The starting design, an 84-residue minibinder, lay with three helices and a loop against a mostly helical surface of its target, a type I restriction-modification system endonuclease from Actinomycetes.

Starting design: SAEERRLARLRRREDREVEDFRRARARVEALLEEGPGGVSREETLAAIRSLLAAFVRLAEEVAVTNPYIDAERLRRSAERIMAR

Target: MREVTKHNIVRHESFAERLDDLMRRYMLQQLTSAQVIAELAAMAAEISAEARRGEHFDPPLSHAELAFYDAVAHRNMAELIAGGDDTLARIARALVKDIRENLSVDWLSREPVRAKLRSRIRRVLAKFDYPPEEERKAVDLVLKQMETFAQEWAPKAK

Structure prediction before any mutation:
Amino acid sequence: MREVTKHNIVRHESFAERLDDLMRRYMLQQLTSAQVIAELAAMAAEISAEARRGEHFDPPLSHAELAFYDAVAHRNMAELIAGGDDTLARIARALVKDIRENLSVDWLSREPVRAKLRSRIRRVLAKFDYPPEEERKAVDLVLKQMETFAQEWAPKAK
Amino acid sequence: SAEERRLARLRRREDREVEDFRRARARVEALLEEGPGGVSREETLAAIRSLLAAFVRLAEEVAVTNPYIDAERLRRSAERIMAR
Repeated sequence: MREVTKHNIVRHESFAERLDDLMRRYMLQQLTSAQVIAELAAMAAEISAEARRGEHFDPPLSHAELAFYDAVAHRNMAELIAGGDDTLARIARALVKDIRENLSVDWLSREPVRAKLRSRIRRVLAKFDYPPEEERKAVDLVLKQMETFAQEWAPKAK
Repeated sequence: SAEERRLARLRRREDREVEDFRRARARVEALLEEGPGGVSREETLAAIRSLLAAFVRLAEEVAVTNPYIDAERLRRSAERIMAR
């Protein structure tokens, strides 16, 4: 069975769910000790690789840029957009820059602020000729990534 | 830059946790290679629990900069497993 996209692997199952399932099967004697060790090692390698995925880009993507890259690269977008992964990485960099320069302090809780944020994201995507039929999903995913990284986008308290 | 220095420190901490996990794995694998009758089921389970603890510490370090890794949920899972 093939992965749907290499850039969306983390959206299928959390590591916590995989750990619970692994140990349940071990306690039910459906797995040997060697199999449990091998799977934990595979999960550790996946976690470590996740931390370093941005390094495969030039210049390297920051963690925030990588999160937005994953949002805009859904469904093999590299095959649909002119310039492929290079363009998707540039979109991610532009999104981080634009949002950091224009984000208000109450974006997480206020719908009018979130609506303005959606509009800003859409404008960045349009600048790079992102396919219009995929735009709404990309906007939703960018916002979901911002909610996931809320502490990184929170204004600094005095 | 300050952010580059911060990321470098986080990377070194992550590398230390990766190394700790590798050592814990090698220890468990060595126990299993001593052959039948040399290692009890209790010793094997204790070693796997220790490896699980090292796994959680690695996930916690990666989660500092990567919200795809829900380290708190992973820790809760591991704690439930080890309590059984």

All structures and binding changes were computed predictions, not measurements. Binder Phe21, Leu51 and Phe55 formed a hydrophobic center over target Ile37, Leu40 and Ala44, flanked by salt bridges from helices 1 and 3. Below, residues belong to the binder unless labeled as the target's, and the parent is the best design at the time.

Step 1 introduced p.Ile81Phe in helix 3, where isoleucine rested on target Met23. Predicted affinity improved over the parent, and the substitution was kept. Phe81 retained that contact and reached target Tyr26, suggesting that the ring covered more of this hydrophobic patch.

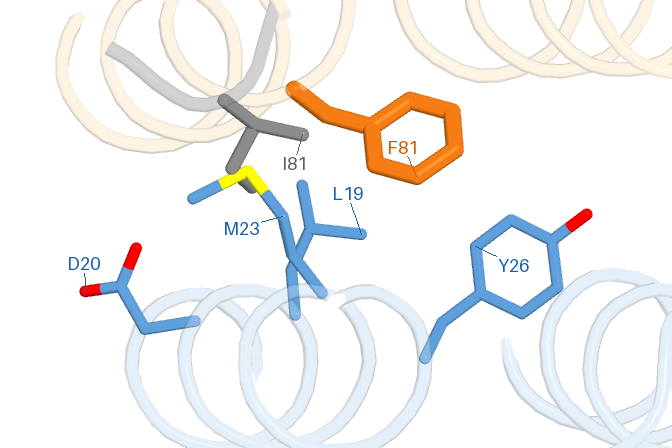
The p.Ile81Phe site, with the old side chain gray, the new one orange, and target Leu19, Asp20, Met23 and Tyr26 blue. These views use one predicted model apiece and draw its polar contacts as dashes; the description keeps to bonds found in a majority of the models.

Step 2 combined p.Arg25Val+p.Tyr68Trp+p.Ile69Phe. Arg25 had touched target Ile37 and Ala41; Tyr68, target His12, Leu66, Ala67 and Phe149; and Ile69, target Phe15 and Ile47. This variant was about equal to the parent in predicted binding and was not kept. Val25 retained only target Ile37, Trp68 moved to target His7, Glu50 and His63, and Phe69 kept the same partners. The loop apparently accommodated larger rings.

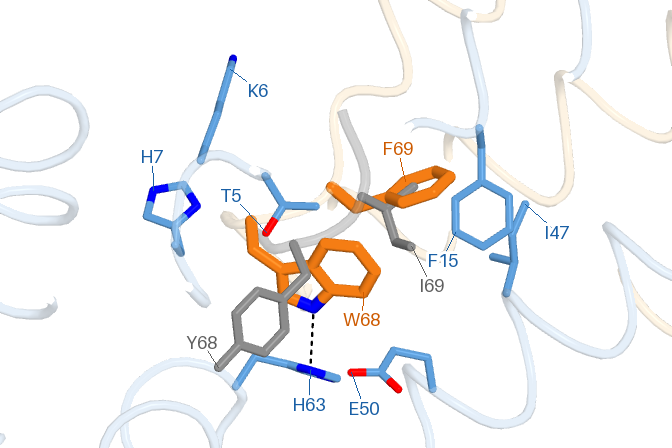
The p.Tyr68Trp+p.Ile69Phe sites beside target His7, Phe15, Ile47, Glu50 and His63.

Step 3 made p.Leu51Glu+p.Thr65Ser+p.Ile69Leu. Leu51 had lain against target Ile37 and Leu40, Thr65 had grazed target His63, and Ile69 had met target Phe15 and Ile47. The variant looked like a far worse binder in the prediction and was discarded. It could not be placed reliably, so its contacts were unknown. A carboxylate at hydrophobic position 51 was a plausible cause, since burying charge is costly.

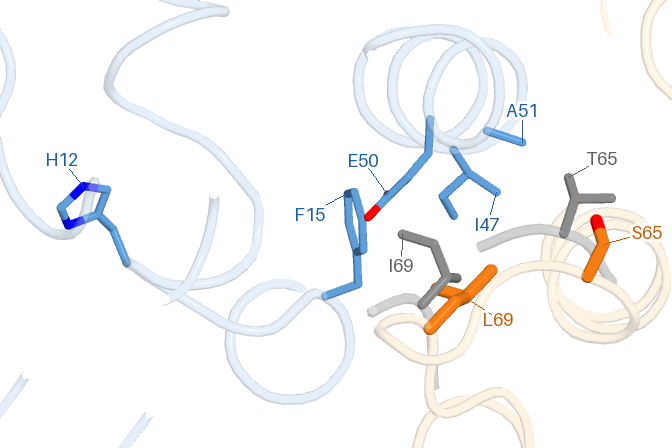
The p.Thr65Ser+p.Ile69Leu sites with target Phe15, Ile47 and Glu50.

Step 4 tested p.Phe21Leu+p.Arg80Glu+p.Phe81Ile. Phe21 had covered target Leu40, Ala41 and Ala44, and Phe81 target Met23 and Tyr26, while Arg80 had no consistent partner. The complex was predicted to hold far less tightly, and the parent stayed. No dependable arrangement emerged. Removing two interface rings may have contributed, as may placing an acid near target Asp20.

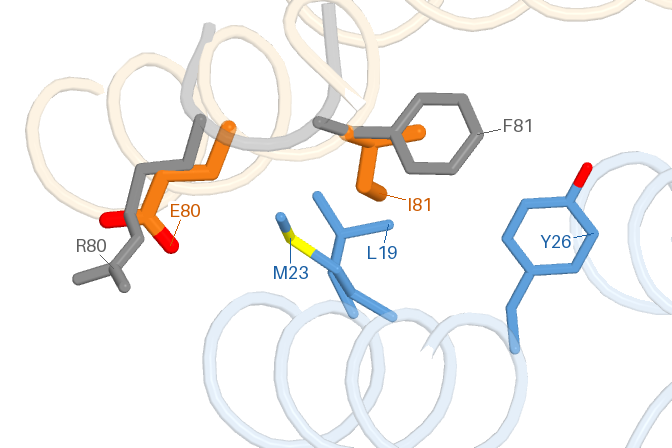
The p.Arg80Glu+p.Phe81Ile sites with target Leu19, Met23 and Tyr26.

Step 5 applied p.Glu14Asp+p.Leu58Met+p.Asn66Asp. Glu14 had brushed target Ser48, Ala51 and Arg52, Leu58 had rested on target Ala44, and Asn66 had hydrogen-bonded to the backbone of target Glu50. With these substitutions, modeled binding weakened, and none was kept. Met58 added target Ile47, but Asp14 lacked a stable contact, Asp66 only skimmed target His12 and Glu50, and Pro67 left target Phe149. Trading a hydrogen bond for an acid beside a glutamate may have unsettled the loop.

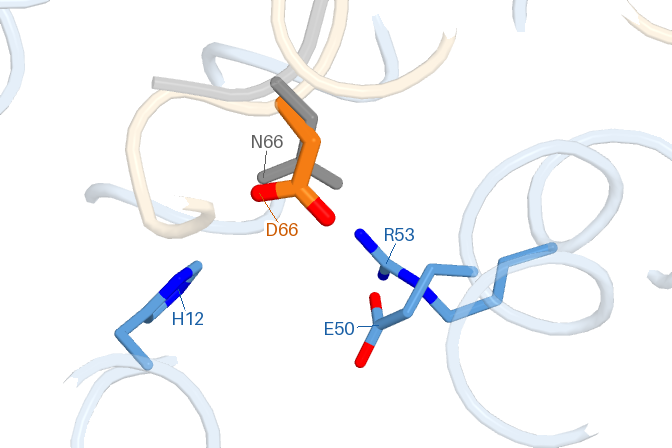
The p.Asn66Asp site near target His12, Glu50 and Arg53, with the old binder superposed on the new pose.

Step 6 placed p.Leu10Phe+p.Glu14Phe in helix 1. Leu10 had no regular partner, and Glu14 had only light contact with target Ser48, Ala51 and Arg52. The prediction was a better binder, which became the parent. Phe10 settled on target Ala51 and Phe14 on all three residues, while Glu3 gained target Ser62. Added nonpolar coverage presumably outweighed a lost salt bridge between Asp15 and target Arg52, although neither ring was tested alone.

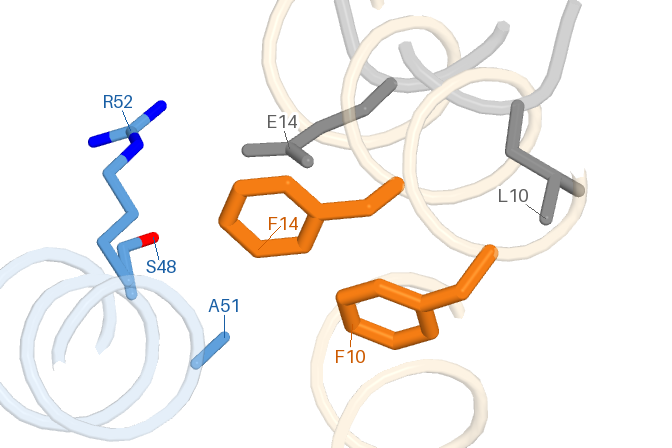
The p.Leu10Phe+p.Glu14Phe sites beside target Ser48, Ala51 and Arg52.

Step 7 introduced p.Ala59Ile in helix 2, where alanine just reached target Ile47. Predicted affinity declined from the parent, so alanine stayed. Ile59 pressed against target Ile47, but Ile69 lost that same partner and, among other shifts, Phe81 lost target Tyr26. The branched side chain probably displaced existing packing.

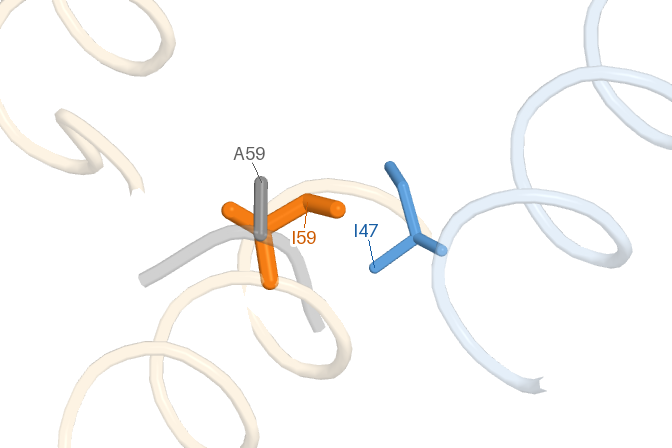
The p.Ala59Ile site beside target Ile47.

Step 8 paired p.Phe14Ser+p.Leu32Met. Phe14 had covered target Ser48, Ala51 and Arg52, and Leu32 target Ser33, Ala34 and Ile37. This variant was a weaker predicted binder than the parent and was dropped. Met32 kept the leucine's partners, whereas Ser14 scarcely reached target Ala51 and Glu3 lost target Ser62. The missing ring seemed the likelier cause.

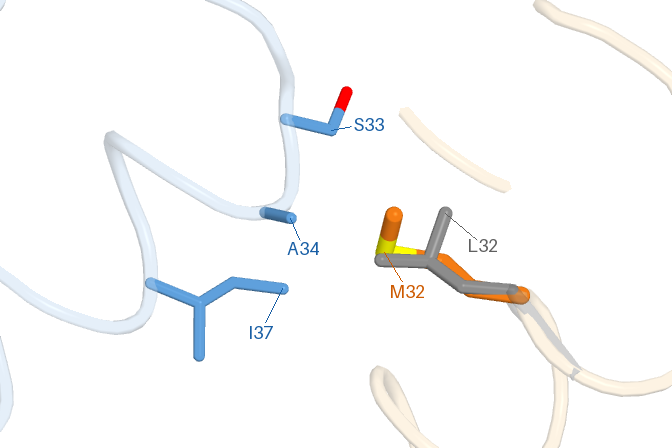
The p.Leu32Met site near target Ser33, Ala34 and Ile37, with the old binder superposed on the new pose.

Step 9 made the reversion p.Phe81Ile, removing a ring that now spanned target Met23, Tyr26 and Met27. The modeled variant looked like a worse binder than the parent, and Phe81 was retained. Isoleucine reached only target Met23, supporting the inference from step 1 that broader coverage mattered here.

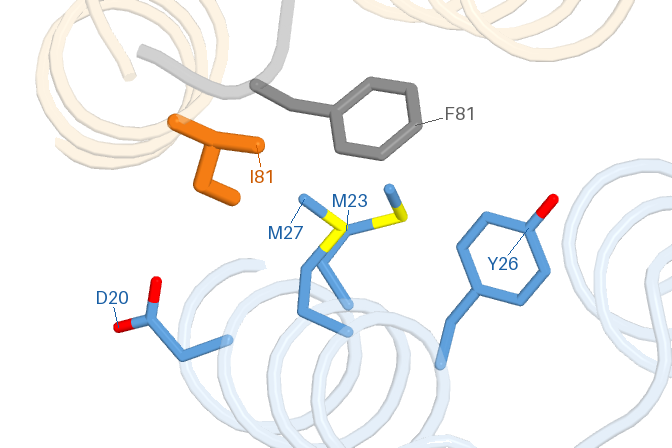
The p.Phe81Ile site with target Asp20, Met23, Tyr26 and Met27.

Step 10 reversed a helix 1 charge with p.Glu29Lys; the glutamate had grazed target Ile37. The complex was computed to bind less tightly, and the parent remained. Lys29 found no lasting partner, and distant Glu3 lost its packing against target Ser62. These small changes did not clearly explain the decline.

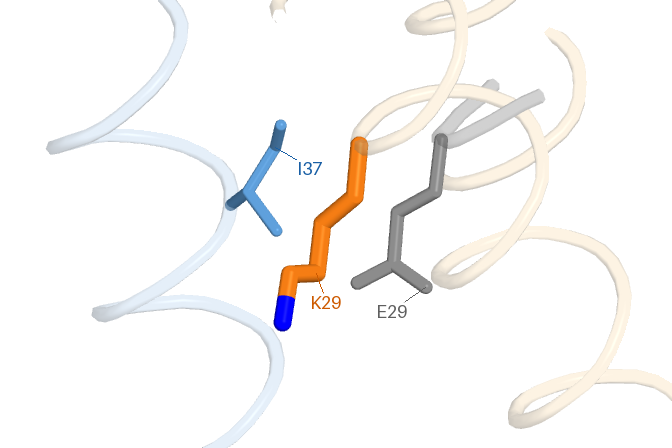
The p.Glu29Lys site near target Ile37.

Step 11 tested p.Glu3Asn+p.Val62Trp. Glu3 had formed a hydrogen bond to target Ser62 and a salt bridge to target Arg100, while Val62 had sat against target Ile47 and Ala51. With this pair, predicted binding weakened, and neither was kept. Asn3 merely brushed target Arg100. Trp62 added target Glu50 and His63, but Phe10 lost target Ala51, and Phe14 exchanged target Arg52 for target Ile47. Either the lost charge or crowding by the indole could have been responsible.

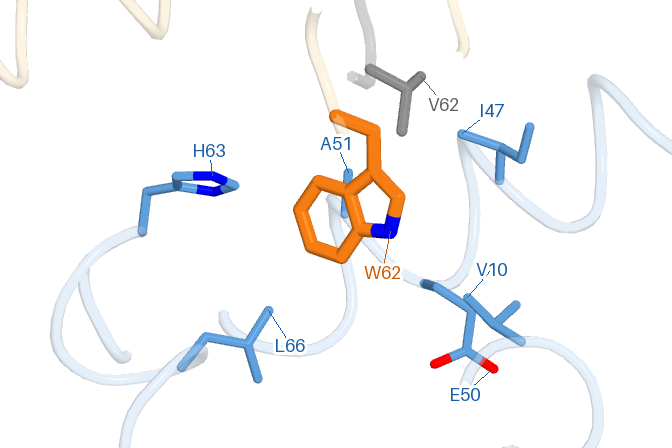
The p.Val62Trp site among target Ile47, Glu50, Ala51 and His63.

Step 12 made p.Leu58Phe in helix 2, where leucine lay on target Ala44. The prediction was a far worse binder, so Leu58 stayed. Phe58 additionally reached target Ile47 and Ser48, yet Glu3 lost target Ser62 and Phe10 lost target Ala51. The ring may have acted as a wedge, lifting helix 1 even as it gained local contacts.

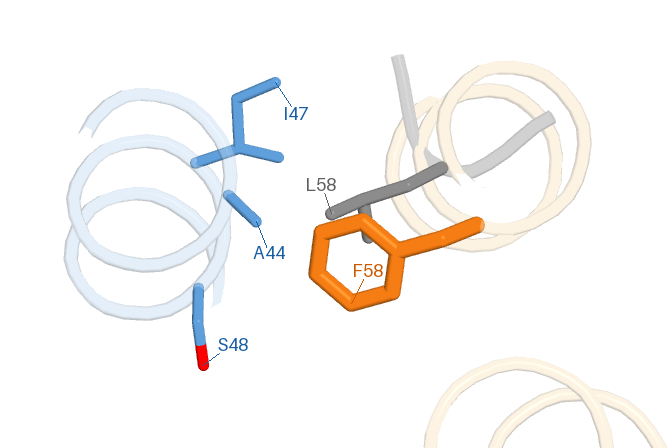
The p.Leu58Phe site with target Ala44, Ile47 and Ser48.

Step 13 combined p.Arg6Ile+p.Phe14Tyr+p.Arg22Met. Arg6 and Arg22 had lain near the like charges of target Arg100 and Arg52, respectively, and Phe14 against target Ser48, Ala51 and Arg52. Predicted affinity declined, and the parent was retained. Ile6 met target Trp153, Tyr14 hydrogen-bonded to target Ser48, and Met22 had no stable contact. Phe10 moved from target Ala51 to target Glu152, suggesting a shift of helix 1 that outweighed any relief of repulsion.

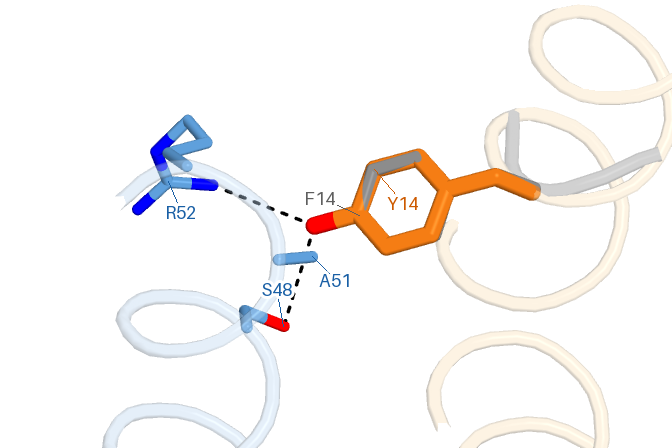
The p.Phe14Tyr site near target Ser48, Ala51 and Arg52, with the old binder superposed on the new pose.

Step 14 applied p.Val64Arg+p.Asn66Ser+p.Ser77Arg. Val64 had no consistent partner, Asn66 had skimmed target Glu50 and Phe149, and Ser77 had touched target Leu19 and hydrogen-bonded to target Asp20. This variant was a stronger predicted binder and became the parent. Arg64 grazed target Phe149, Ser66 hydrogen-bonded to target Glu50, Arg77 lay along target Ala16 and Asp20, and Tyr68 gained a hydrogen bond to target Asp70. Better pairing with the target's acidic residues was a plausible reason, although no substitution was isolated.

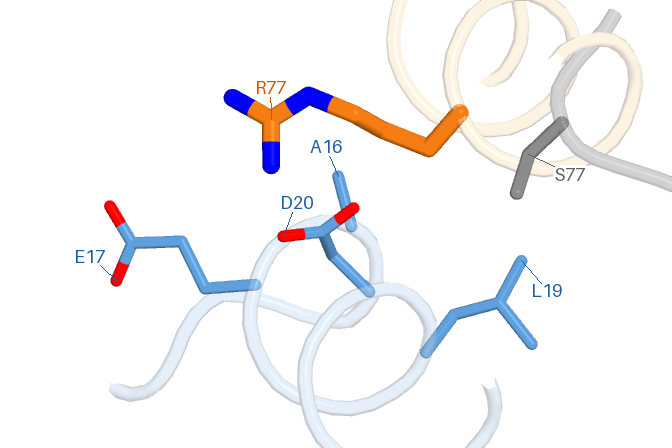
The p.Ser77Arg site beside target Ala16, Glu17, Leu19 and Asp20.

Step 15 placed p.Glu3Val+p.Arg11Tyr+p.Arg25Trp in helix 1. Glu3 had engaged target Ser62, Glu65, Val96 and Arg100, Arg11 had paired with target Glu55, and Arg25 had rested on target Ile37 and Ala41. The modeled variant looked like a far worse binder and was discarded. Val3 and Tyr11 made only glancing contacts, while Trp25 kept both partners and hydrogen-bonded to the backbone of target Ile37. Losing the salt bridges at positions 3 and 11 probably mattered, even though Asp15 regained its bridge to target Arg52.

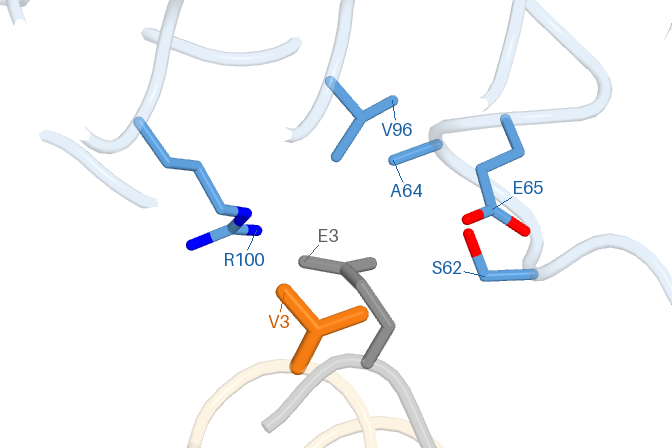
The p.Glu3Val site with target Ser62, Glu65, Val96 and Arg100.

Step 16 tested p.Arg13Tyr+p.Ile48Thr+p.Phe81Ile. Arg13 had no regular partner, Ile48 had touched target Tyr26 and Ser33, and Phe81 had covered target Met23, Arg24 and Met27. The complex was predicted to bind far less tightly, and the parent stayed. Neither Tyr13 nor Thr48 held a contact, and Ile81 met only target Leu19 and Met23. Lost packing at position 48 likely compounded the cost of removing the ring.

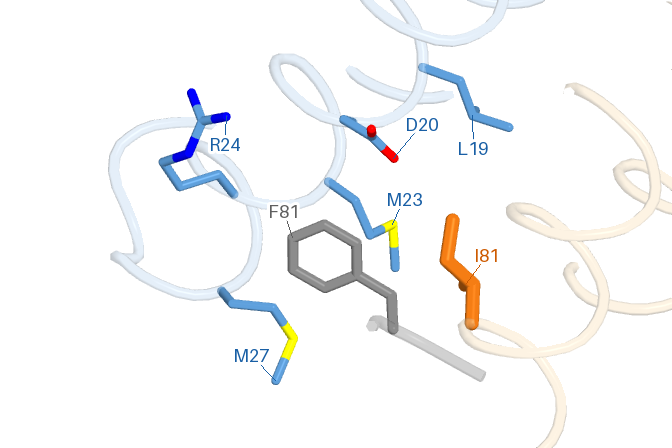
The p.Phe81Ile site with target Leu19, Met23, Arg24 and Met27.

Step 17 made p.Leu7Tyr+p.Arg77Met+p.Phe81Asp. Leu7 had brushed target Pro60 through His63, Arg77 had lain on target Ala16 and Asp20, and Phe81 on target Met23, Arg24 and Met27. With these substitutions, computed binding weakened sharply, and none was kept. Tyr7 rested on target His63 and Met77 kept the arginine's partners, but Asp81 retained only target Met23. A short acid probably suited this methionine-rich patch poorly, and removing a positive charge near target Asp20 may have added to the loss.

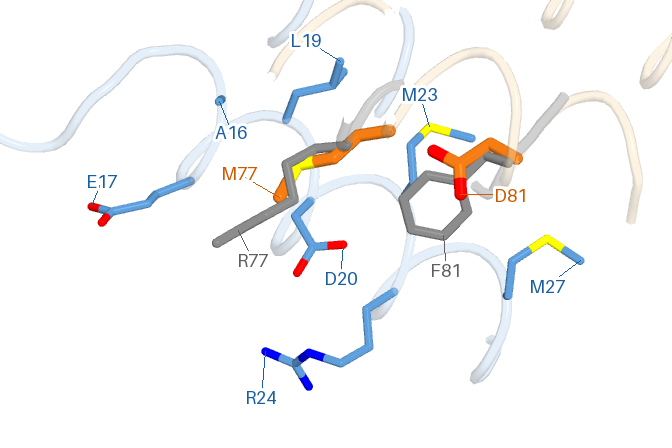
The p.Arg77Met+p.Phe81Asp sites with target Ala16, Asp20, Met23, Arg24 and Met27.

Step 18 paired p.Thr44Glu+p.Phe81Tyr. Thr44 had grazed target Tyr26 and Ser33, and Phe81 had covered target Met23, Arg24 and Met27. The prediction was essentially no change in binding, so the parent remained. Glu44 hydrogen-bonded to target Ser33, and Tyr81 kept the ring's contacts while hydrogen-bonding to target Asp20, but Ser66 lost target Glu50. The polar gains may have been offset by that loss or by the cost of displacing water.

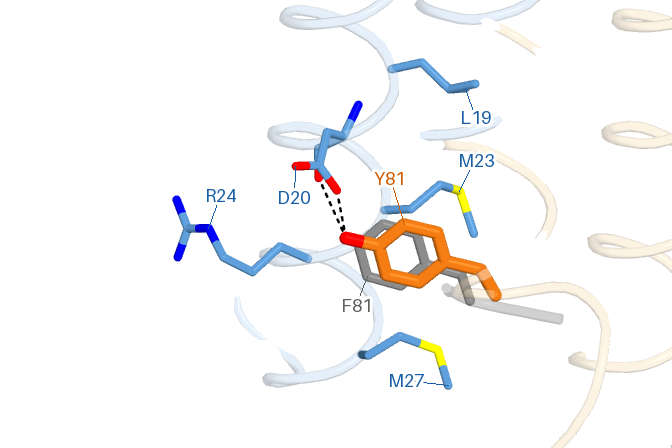
The p.Phe81Tyr site with target Asp20, Met23, Arg24 and Met27.

The best design overall arose at step 14 and carried p.Leu10Phe+p.Glu14Phe+p.Val64Arg+p.Asn66Ser+p.Ser77Arg+p.Ile81Phe. It was predicted to bind far better than the starting design, with a confidently modeled interface.

Final design: SAEERRLARFRRRFDREVEDFRRARARVEALLEEGPGGVSREETLAAIRSLLAAFVRLAEEVARTSPYIDAERLRRRAERFMAR

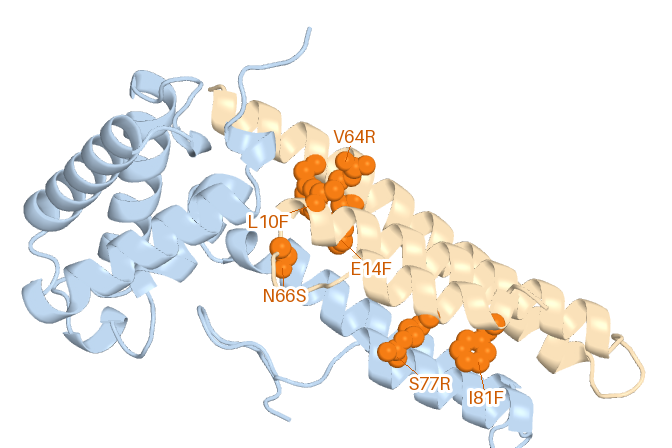
The final complex, with the target pale blue, the binder pale orange, and side chains differing from the start as orange spheres.

The predictions favored a hydrophobic center, with Phe21, Leu51, Phe55, Leu58 and Val62 along the target helix from Ile37 to Ala51, and Ile48 against target Tyr26. Aromatic rings were favored at either end: at position 81 over target Met23 and Met27, the best-isolated preference, and jointly at positions 10 and 14 around target Ala51. At the rim, with evidence only from combined substitutions, they favored complementary polar groups: Glu3 by target Arg100, Arg11 by target Glu55, Ser66 by target Glu50 and Arg77 by target Asp20. They disfavored extra bulk at positions 58 and 59, lysine at 29 and, within combinations, tryptophan at 62 and acids at 51 or 81. Larger side chains appeared most useful where they covered open surface at the edges, and costly where they displaced packing in the center.